# Antibody substitutions against UPF0250 protein BJN45_02125

The target is the bacterial UPF0250 protein BJN45_02125: MASYKDTLLEFPCDFPLKIMGKAHDELAQVVLTIVTRHAPDFDGASMEMRASSGGNYLSLTCTVVATSKPQLDALYTDLTAHPLVKVVL

The starting antibody Fv is: VH: QVQLVQSGAEVKKPGASVKVSCKASGYTFTDSFINWVRQAPGQGLEWMGEIEVEYGVPYYDEKFQGRVTMTRDTSISTAYMELSRLRSDDTAVYYCARDDYDTGSGLDYWGQGTTVTVSS VL: DIQMTQSPSFLSASVGDRVTITCRASQSVSSDLAWYQQKPEKAPKRLIYKASNLDSGVPSRFSGSGSGTEFTLTISSLQPEDFATYYCQQDLTLPPTFGQGTKLEIK

Here is the predicted structure of the unmutated complex.
């Protein structure tokens, strides 16, 4: 389960979302759209992207300013519902 | 050599639960997803779900949501699939299979399968 | 969910024949398509990944092609050990879905 649910967070805070999916041209766009819907201040240029050693998977890190637990819950719900997203950490 | 070894056959009554184990060897277990796929007698392959091994984060096919739990124990390189409230149409061979991040698509190594029979 | 449809569902052929099995996706899966061989009472074995790449140890008579929605598996000269059931699988999107299978029988 997502680690923030087991942690006492003080809001606002910088929260690193890590998203993994199959390497696909649209993955970064999909993630950016969902993240900016719930964190409109997120700078898309700050998104970090790493490919797996074989190039099969992408790992995206979006550090958002988290303002509440319901915001994080909504972020995780929308991210995990998308078919291109395999896991949100 | 990469190997996935599963627990032995199970016979269960309707309403019971079954937990199948899958012990991995020959690679870095945490650098993978473990998938669970089942096959009813005479039928095709049915994907049940997967678990990202490093963090233990599962994803379940909608069909099994609420009845399946996928876990792992990284200290013994073992993945588990538990299916609850069994019914006769859960009778199948259950496979674990690896997605290792390095190959392009699909499941490169499979366990030998675990036969689960559900009968009244 | 992306549906994967194989054709034919059953195929009868002789040793030495050229065999082609087709897999169609209900929407594009790019090249994220794998092919598996399954013999009776055995686990599936992956033959092809990323539509066209042979797995290690798979004989060169096997080949895969296609992208998007249409894919083929070809066996250029059928051998006795090739009589099995073949499955395609997309793994671009969750849930990764299998085709219904093609049973290849000896004539």
């Amino acid at each position: 389960m997502a680690s923030y649910k087991d942690t006492l967070l003080e809001f606002p805070c910088d929260f690193p979302l890590k998203i993994m999916g199959k390497a696909h041209d649209e993955l970064a766009q999909v993630v950016l759209t969902i993240v900016t819907r719930h964190a409109p201040d997120f700078d898309g240029a700050s998104m970090e992207m790493r490919a797996s050693s074989g190039g099969n998977y992408l790992s995206l890190t979006c550090t958002v300013v988290a303002t509440s637990k319901p915001q994080l819950d909504a972020l995780y719900t929308d991210l995990t519902a998308h078919p291109l997203v395999k896991v949100v950490l | 050599q990469v190997q996935l070894v599963q627990s032995g056959a199970e016979v269960k009554k309707p309403g019971a639960s079954v937990k199948v184990s899958c012990k991995a060897s020959g690679y870095t277990f945490t650098d993978s997803f473990i998938n669970w796929v089942r096959q009813a007698p005479g039928q095709g392959l049915e994907w049940m779900g997967e678990i990202e091994v490093e963090y233990g984060v599962p994803y379940y096919d909608e069909k099994f949501q609420g009845r399946v739990t996928m876990t792992r124990d990284t200290s013994i390189s073992t993945a588990y699939m538990e299916l609850s409230r069994l019914r006769s149409d859960d009778t199948a061979v259950y496979y674990c299979a690896r997605d290792d991040y390095d190959t392009g698509s699909g499941l490169d190594y499979w366990g030998q399968g675990t036969t689960v029979t559900v009968s009244s | 969910d992306i549906q994967m449809t194989q054709s034919p569902s059953f195929l009868s052929a002789s040793v030495g024949d050229r065999v082609t099995i087709t897999c169609r996706a209900s929407q594009s899966v790019s090249s994220d398509l794998a092919w598996y061989q399954q013999k009776p009472e055995k686990a599936p074995k992956r033959l092809i990944y990323k539509a066209s790449n042979l797995d290690s140890g798979v004989p060169s008579r096997f080949s895969g092609s296609g992208s998007g929605t249409e894919f083929t598996l070809t066996i250029s000269s059928l051998q006795p050990e090739d009589f099995a059931t073949y499955y395609c699988q997309q793994d671009l999107t969750l849930p990764p879905t299998f085709g219904q299978g093609t049973k290849l029988e000896i004539k």

All structures and binding effects described here are computed predictions, and none has been measured experimentally.

## CDR-H3 and CDR-L3 at the target's loops

The first step is heavy D99S/light L92G, with each chain numbered sequentially. With this pair included, the binder is predicted to fall far behind the starting design. Heavy D99 originally hydrogen-bonds to target Y57, while light L92 rests against target H24 and L84. Serine shortens the polar side chain and glycine removes the hydrophobic one, but the variant cannot be placed reliably, and the two effects cannot be separated.

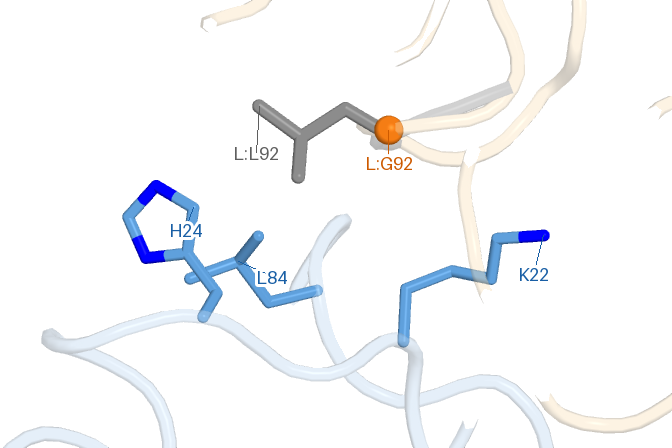
Light L92G is laid onto the earlier pose near target K22, H24 and L84, with the old side chain in gray, the new residue in orange and the target in blue. In every panel, a dashed line is a polar contact in that particular model; the description keeps to bonds found in a majority of the models.

The heavy D102G variant is expected to bind far more weakly than the start, which remains the running best. This CDR-H3 aspartate hydrogen-bonds to target S53, and no convincing complex emerges with glycine in its place. Losing the polar side chain and loosening the loop could both contribute.

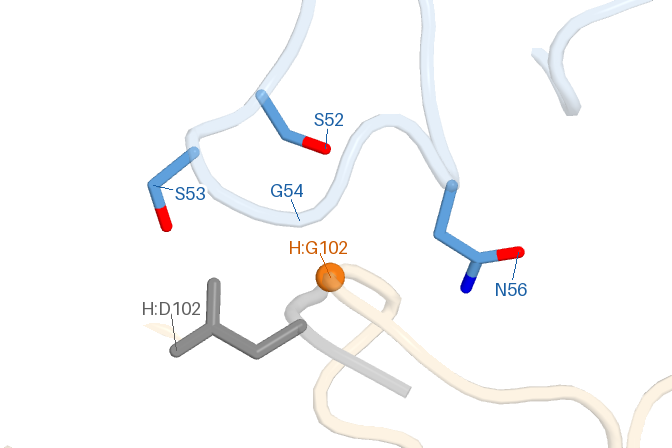
Heavy D102G is laid onto the earlier pose beside target S52, S53, G54 and N56.

Here is what heavy D102Y does at the same position: it sharply lowers predicted affinity. Again there is no dependable pose to compare with the original bond to target S53. Since neither glycine nor a large aromatic serves, I infer that this target loop suits a short, polar partner.

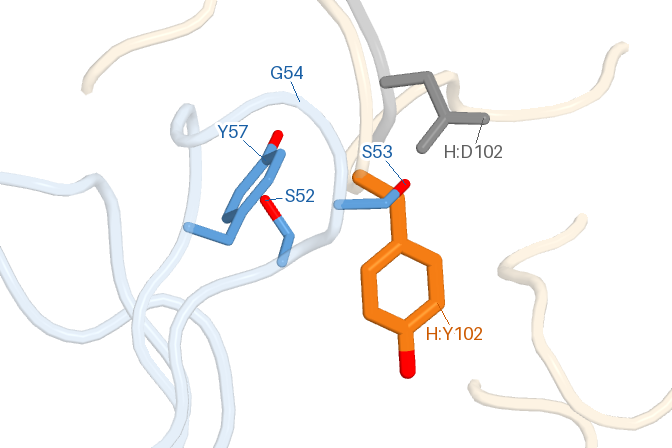
Heavy D102Y is shown with target S52, S53, G54 and Y57.

## CDR-H2 and the target's C-terminal strand

In silico, heavy Y59R/D99G should leave affinity about where it is. Heavy Y59 only grazes target T80, whereas arginine donates hydrogen bonds to the backbone of target T80, V85 and K86. Glycine at heavy 99 gives up the bond to target Y57, and heavy D102 gains a backbone hydrogen bond to target N56. Gains may offset a loss, though neither substitution is tested alone. The pair is not carried forward.

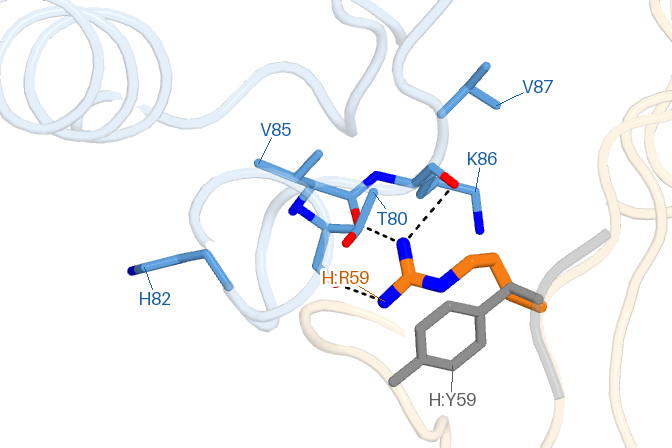
Heavy Y59R is shown with target T80, V85 and K86.

Next comes heavy E52Y, a predicted improvement on the running best. The glutamate lies against target V87, and tyrosine keeps that contact while reaching target M20, although heavy V57 loses its own contact with V87. An aromatic ring probably suits these nonpolar side chains better than a carboxylate, which is costly to withdraw from water. This variant becomes the running best.

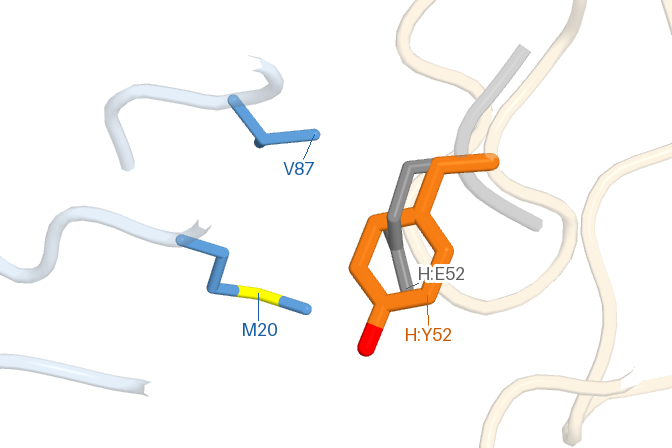
Heavy E52Y is shown with target M20 and V87.

## The loops around target K22 and K86

For light D32N/P96Q, the computed consequence is that binding improves. In CDR-L1, the aspartate only brushes target K22, and asparagine brushes both K22 and A23. In CDR-L3, the proline has no lasting target contact, while glutamine just reaches target K86. Heavy V57 also returns to target V87. These modest changes do not clearly explain the gain or assign it to either substitution, and both are carried forward.

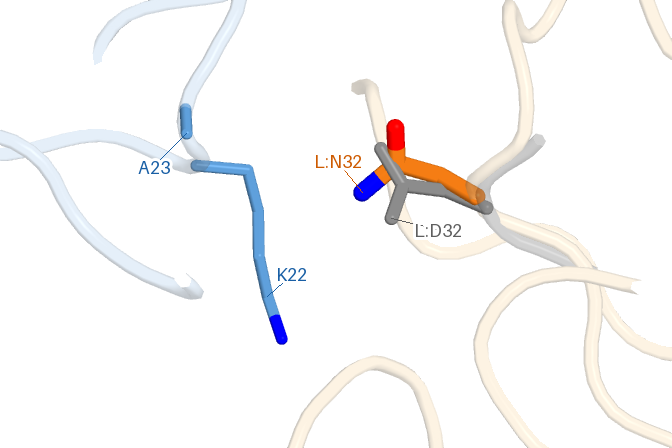
Light D32N is shown with target K22 and A23.

With light L94K included, the binder is expected to track the running best closely. The leucine lies against target K86 and makes a main-chain hydrogen bond with the backbone of target P83. Lysine preserves that bond, shifts its packing to P83 and hydrogen-bonds to the backbone of target T80 and V85. The new bonds may only repay the lost packing and the cost of desolvating a charge. Leucine stays.

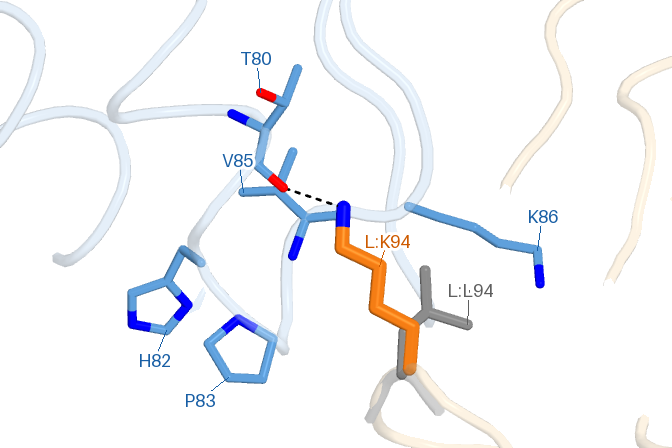
Light L94K is shown with target T80, P83, V85 and K86.

The heavy D99F variant is predicted to show far weaker binding than the running best. By now the aspartate forms a salt bridge with target K22, besides hydrogen-bonding to and leaning on target Y57. Phenylalanine can supply neither polar interaction and may crowd the site, although the variant gives no trustworthy pose in which to check this.

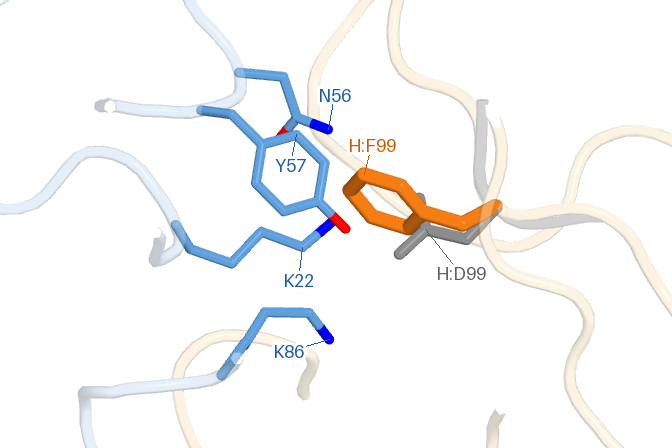
Heavy D99F is laid onto the earlier pose among target K22, N56, Y57 and K86.

What heavy S105L does to this binder is raise its modelled affinity. Serine and leucine both make only glancing contact with target K22 and N56. Nearby in CDR-H3, the backbone hydrogen bond to target N56 passes from heavy G104 to heavy T103. Leucine may help settle the loop, but its direct contacts do not explain the gain. It joins the running best.

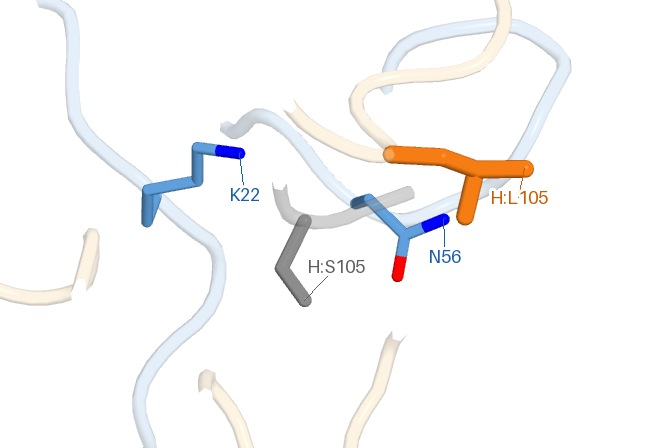
Heavy S105L is shown with target K22 and N56.

## Packing and backbone contacts in CDR-L3 and CDR-H3

In silico, light L92Y should lower affinity for the target. Leucine sits against both target H24 and L84. Tyrosine stays on H24 and adds a backbone hydrogen bond to it, but loses L84. The branched aliphatic side chain seems to fit this patch better than a flat ring, and leucine is retained.

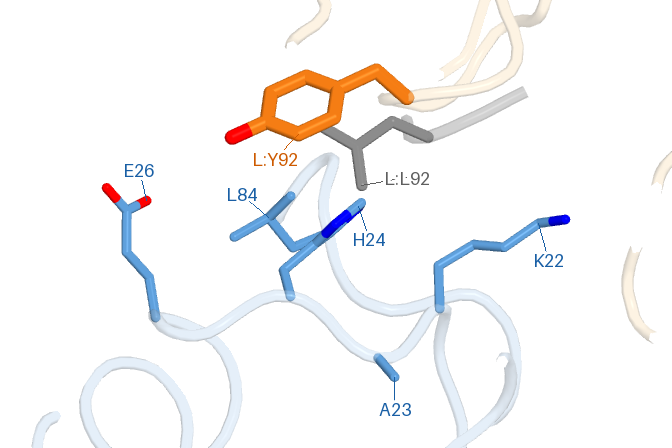
Light L92Y is shown with target A23, H24 and L84.

The next step, heavy G104R, is a large predicted regression from the running best. The glycine makes a backbone hydrogen bond to target K22, and with arginine the binding mode becomes uncertain. Such a close approach probably leaves little room for a long side chain, particularly one that brings positive charge toward a lysine.

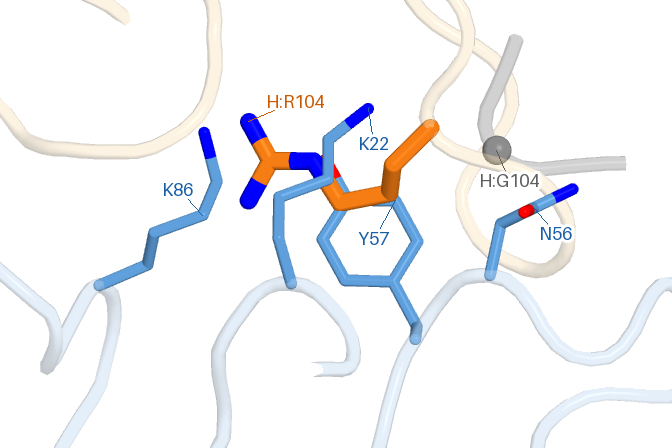
Heavy G104R is laid onto the earlier pose among target K22, N56, Y57 and K86.

For heavy Y101M/light L94V, the computed consequence is that binding worsens. Heavy Y101 spreads across target M20, S52 and Y57, whereas methionine keeps only Y57. Valine at light 94 preserves the main-chain bond with target P83, but moves its packing from target K86 to P83. I suspect the loss of the broad aromatic surface, since lysine at light 94 makes a similar shift without penalty, but this step does not isolate it. Neither substitution is kept.

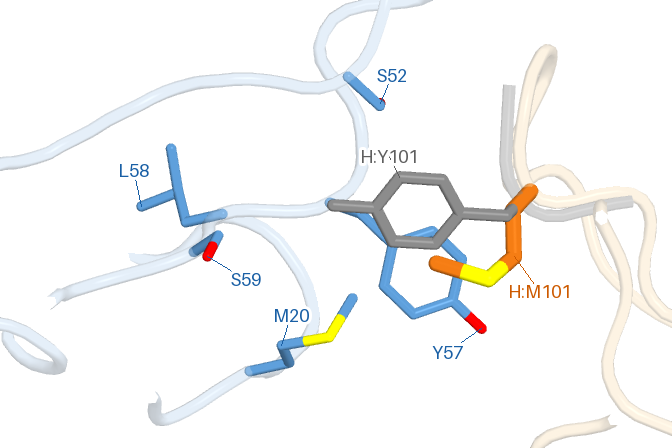
Heavy Y101M is shown with target M20, S52 and Y57.

## The CDR1 loops and the surroundings of target K22

With light N32D included, the binder is predicted to stay about level with the running best. Asparagine scarcely reaches target K22. The restored aspartate forms a salt bridge with it, but heavy D99 loses its own, so the lysine appears simply to exchange partners. This suggests that light P96Q mattered more in the earlier pair, although the background has since changed. Asparagine stays.

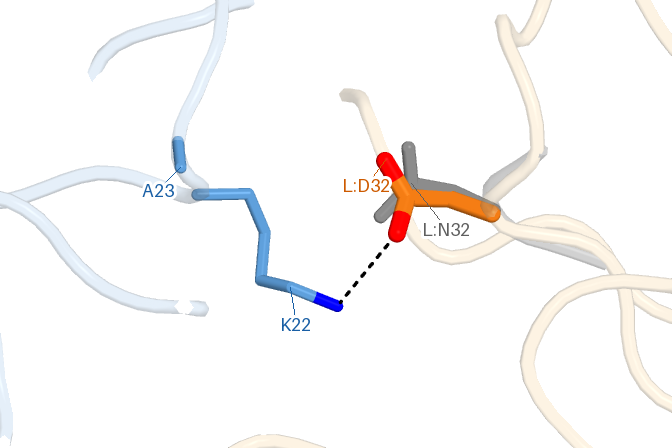
Light N32D is shown with target K22 and A23.

The heavy F33I/light N32R variant is expected to bind far more weakly than the running best. Heavy F33, in CDR-H1, lies against target Y57, K86 and V87, while light N32 sits at the edge of target K22. Isoleucine may cover less of the ring's patch, and arginine may repel K22. With no reliable complex and two simultaneous changes, either or both could be responsible.

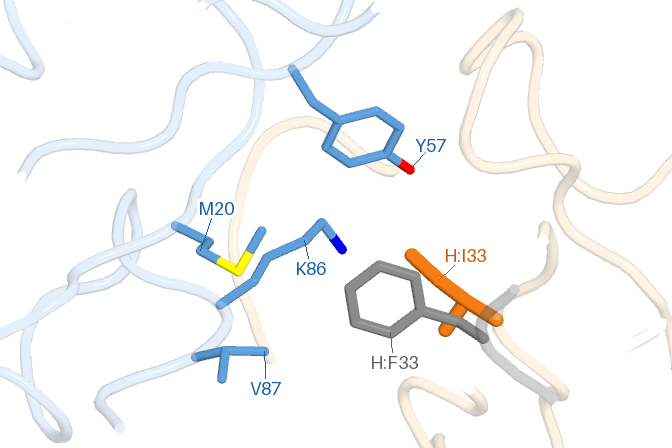
Heavy F33I is shown with target M20, Y57, K86 and V87.

Here is what light D91T does: it greatly lowers predicted affinity. This CDR-L3 aspartate forms a salt bridge with target K22, which threonine hardly touches. Heavy D99 also loses its bridge to K22 and its packing against target Y57. The light-chain carboxylate therefore seems to hold the lysine where CDR-H3 can engage it as well, and the aspartate is retained.

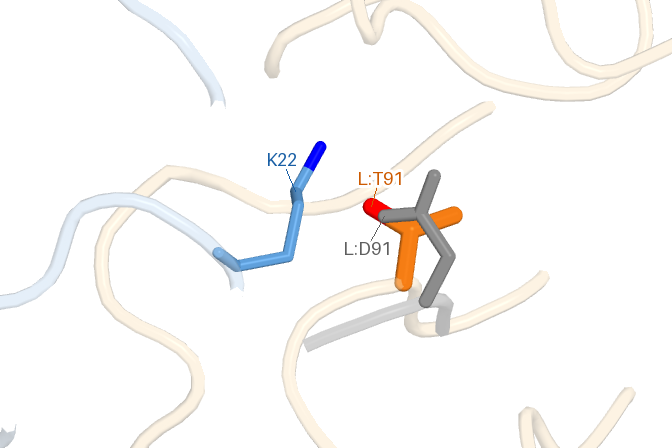
Light D91T is shown with target K22.

## The assembled interface

The overall best design carries heavy E52Y/S105L and light D32N/P96Q. It is predicted to bind far better than the start, and its interface is modelled with confidence.

Its sequence is: VH: QVQLVQSGAEVKKPGASVKVSCKASGYTFTDSFINWVRQAPGQGLEWMGEIYVEYGVPYYDEKFQGRVTMTRDTSISTAYMELSRLRSDDTAVYYCARDDYDTGLGLDYWGQGTTVTVSS VL: DIQMTQSPSFLSASVGDRVTITCRASQSVSSNLAWYQQKPEKAPKRLIYKASNLDSGVPSRFSGSGSGTEFTLTISSLQPEDFATYYCQQDLTLPQTFGQGTKLEIK

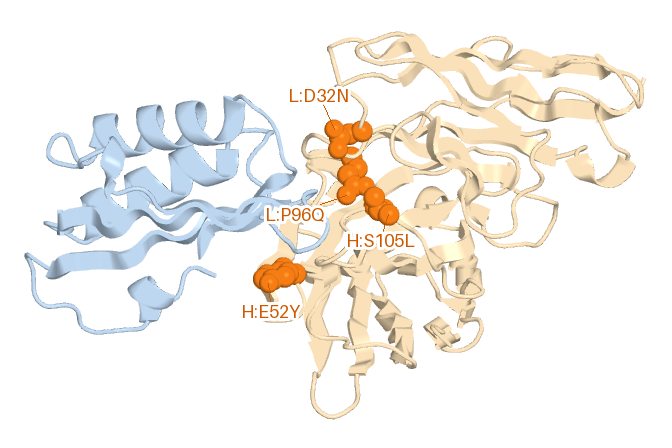
The whole final complex is shown with the target in pale blue, the binder in pale orange and the side chains that differ from the start as orange spheres.

The predictions favor an acidic setting for target K22, supplied by light D91 and heavy D99. The case for light D91 is the clearer, since heavy 99 can become glycine without net loss when heavy Y59R accompanies it. Another acid at light 32 brings no evident gain. Heavy E50 pairs with target K86, although that position is never varied.

Across target M20, Y57 and V87, the predictions favor aromatic side chains: tyrosine at heavy 52 and, on the evidence of paired substitutions only, phenylalanine at heavy 33 and tyrosine at heavy 101. Heavy Y55 and V57 extend this packing along target L89 and V87. At the target's loops, the preferred residues are leucine at light 92, aspartate at heavy 102 and glycine at heavy 104. Leucine at heavy 105 helps despite little direct contact, while light 94 keeps its main-chain bond to target P83 with every side chain tried.

The changes to avoid, by these predictions, are neutralizing light 91, putting bulk or positive charge beside target K22 at heavy 99 or 104, replacing heavy D102 with glycine or a large ring, and giving up the light 92 contact with target L84.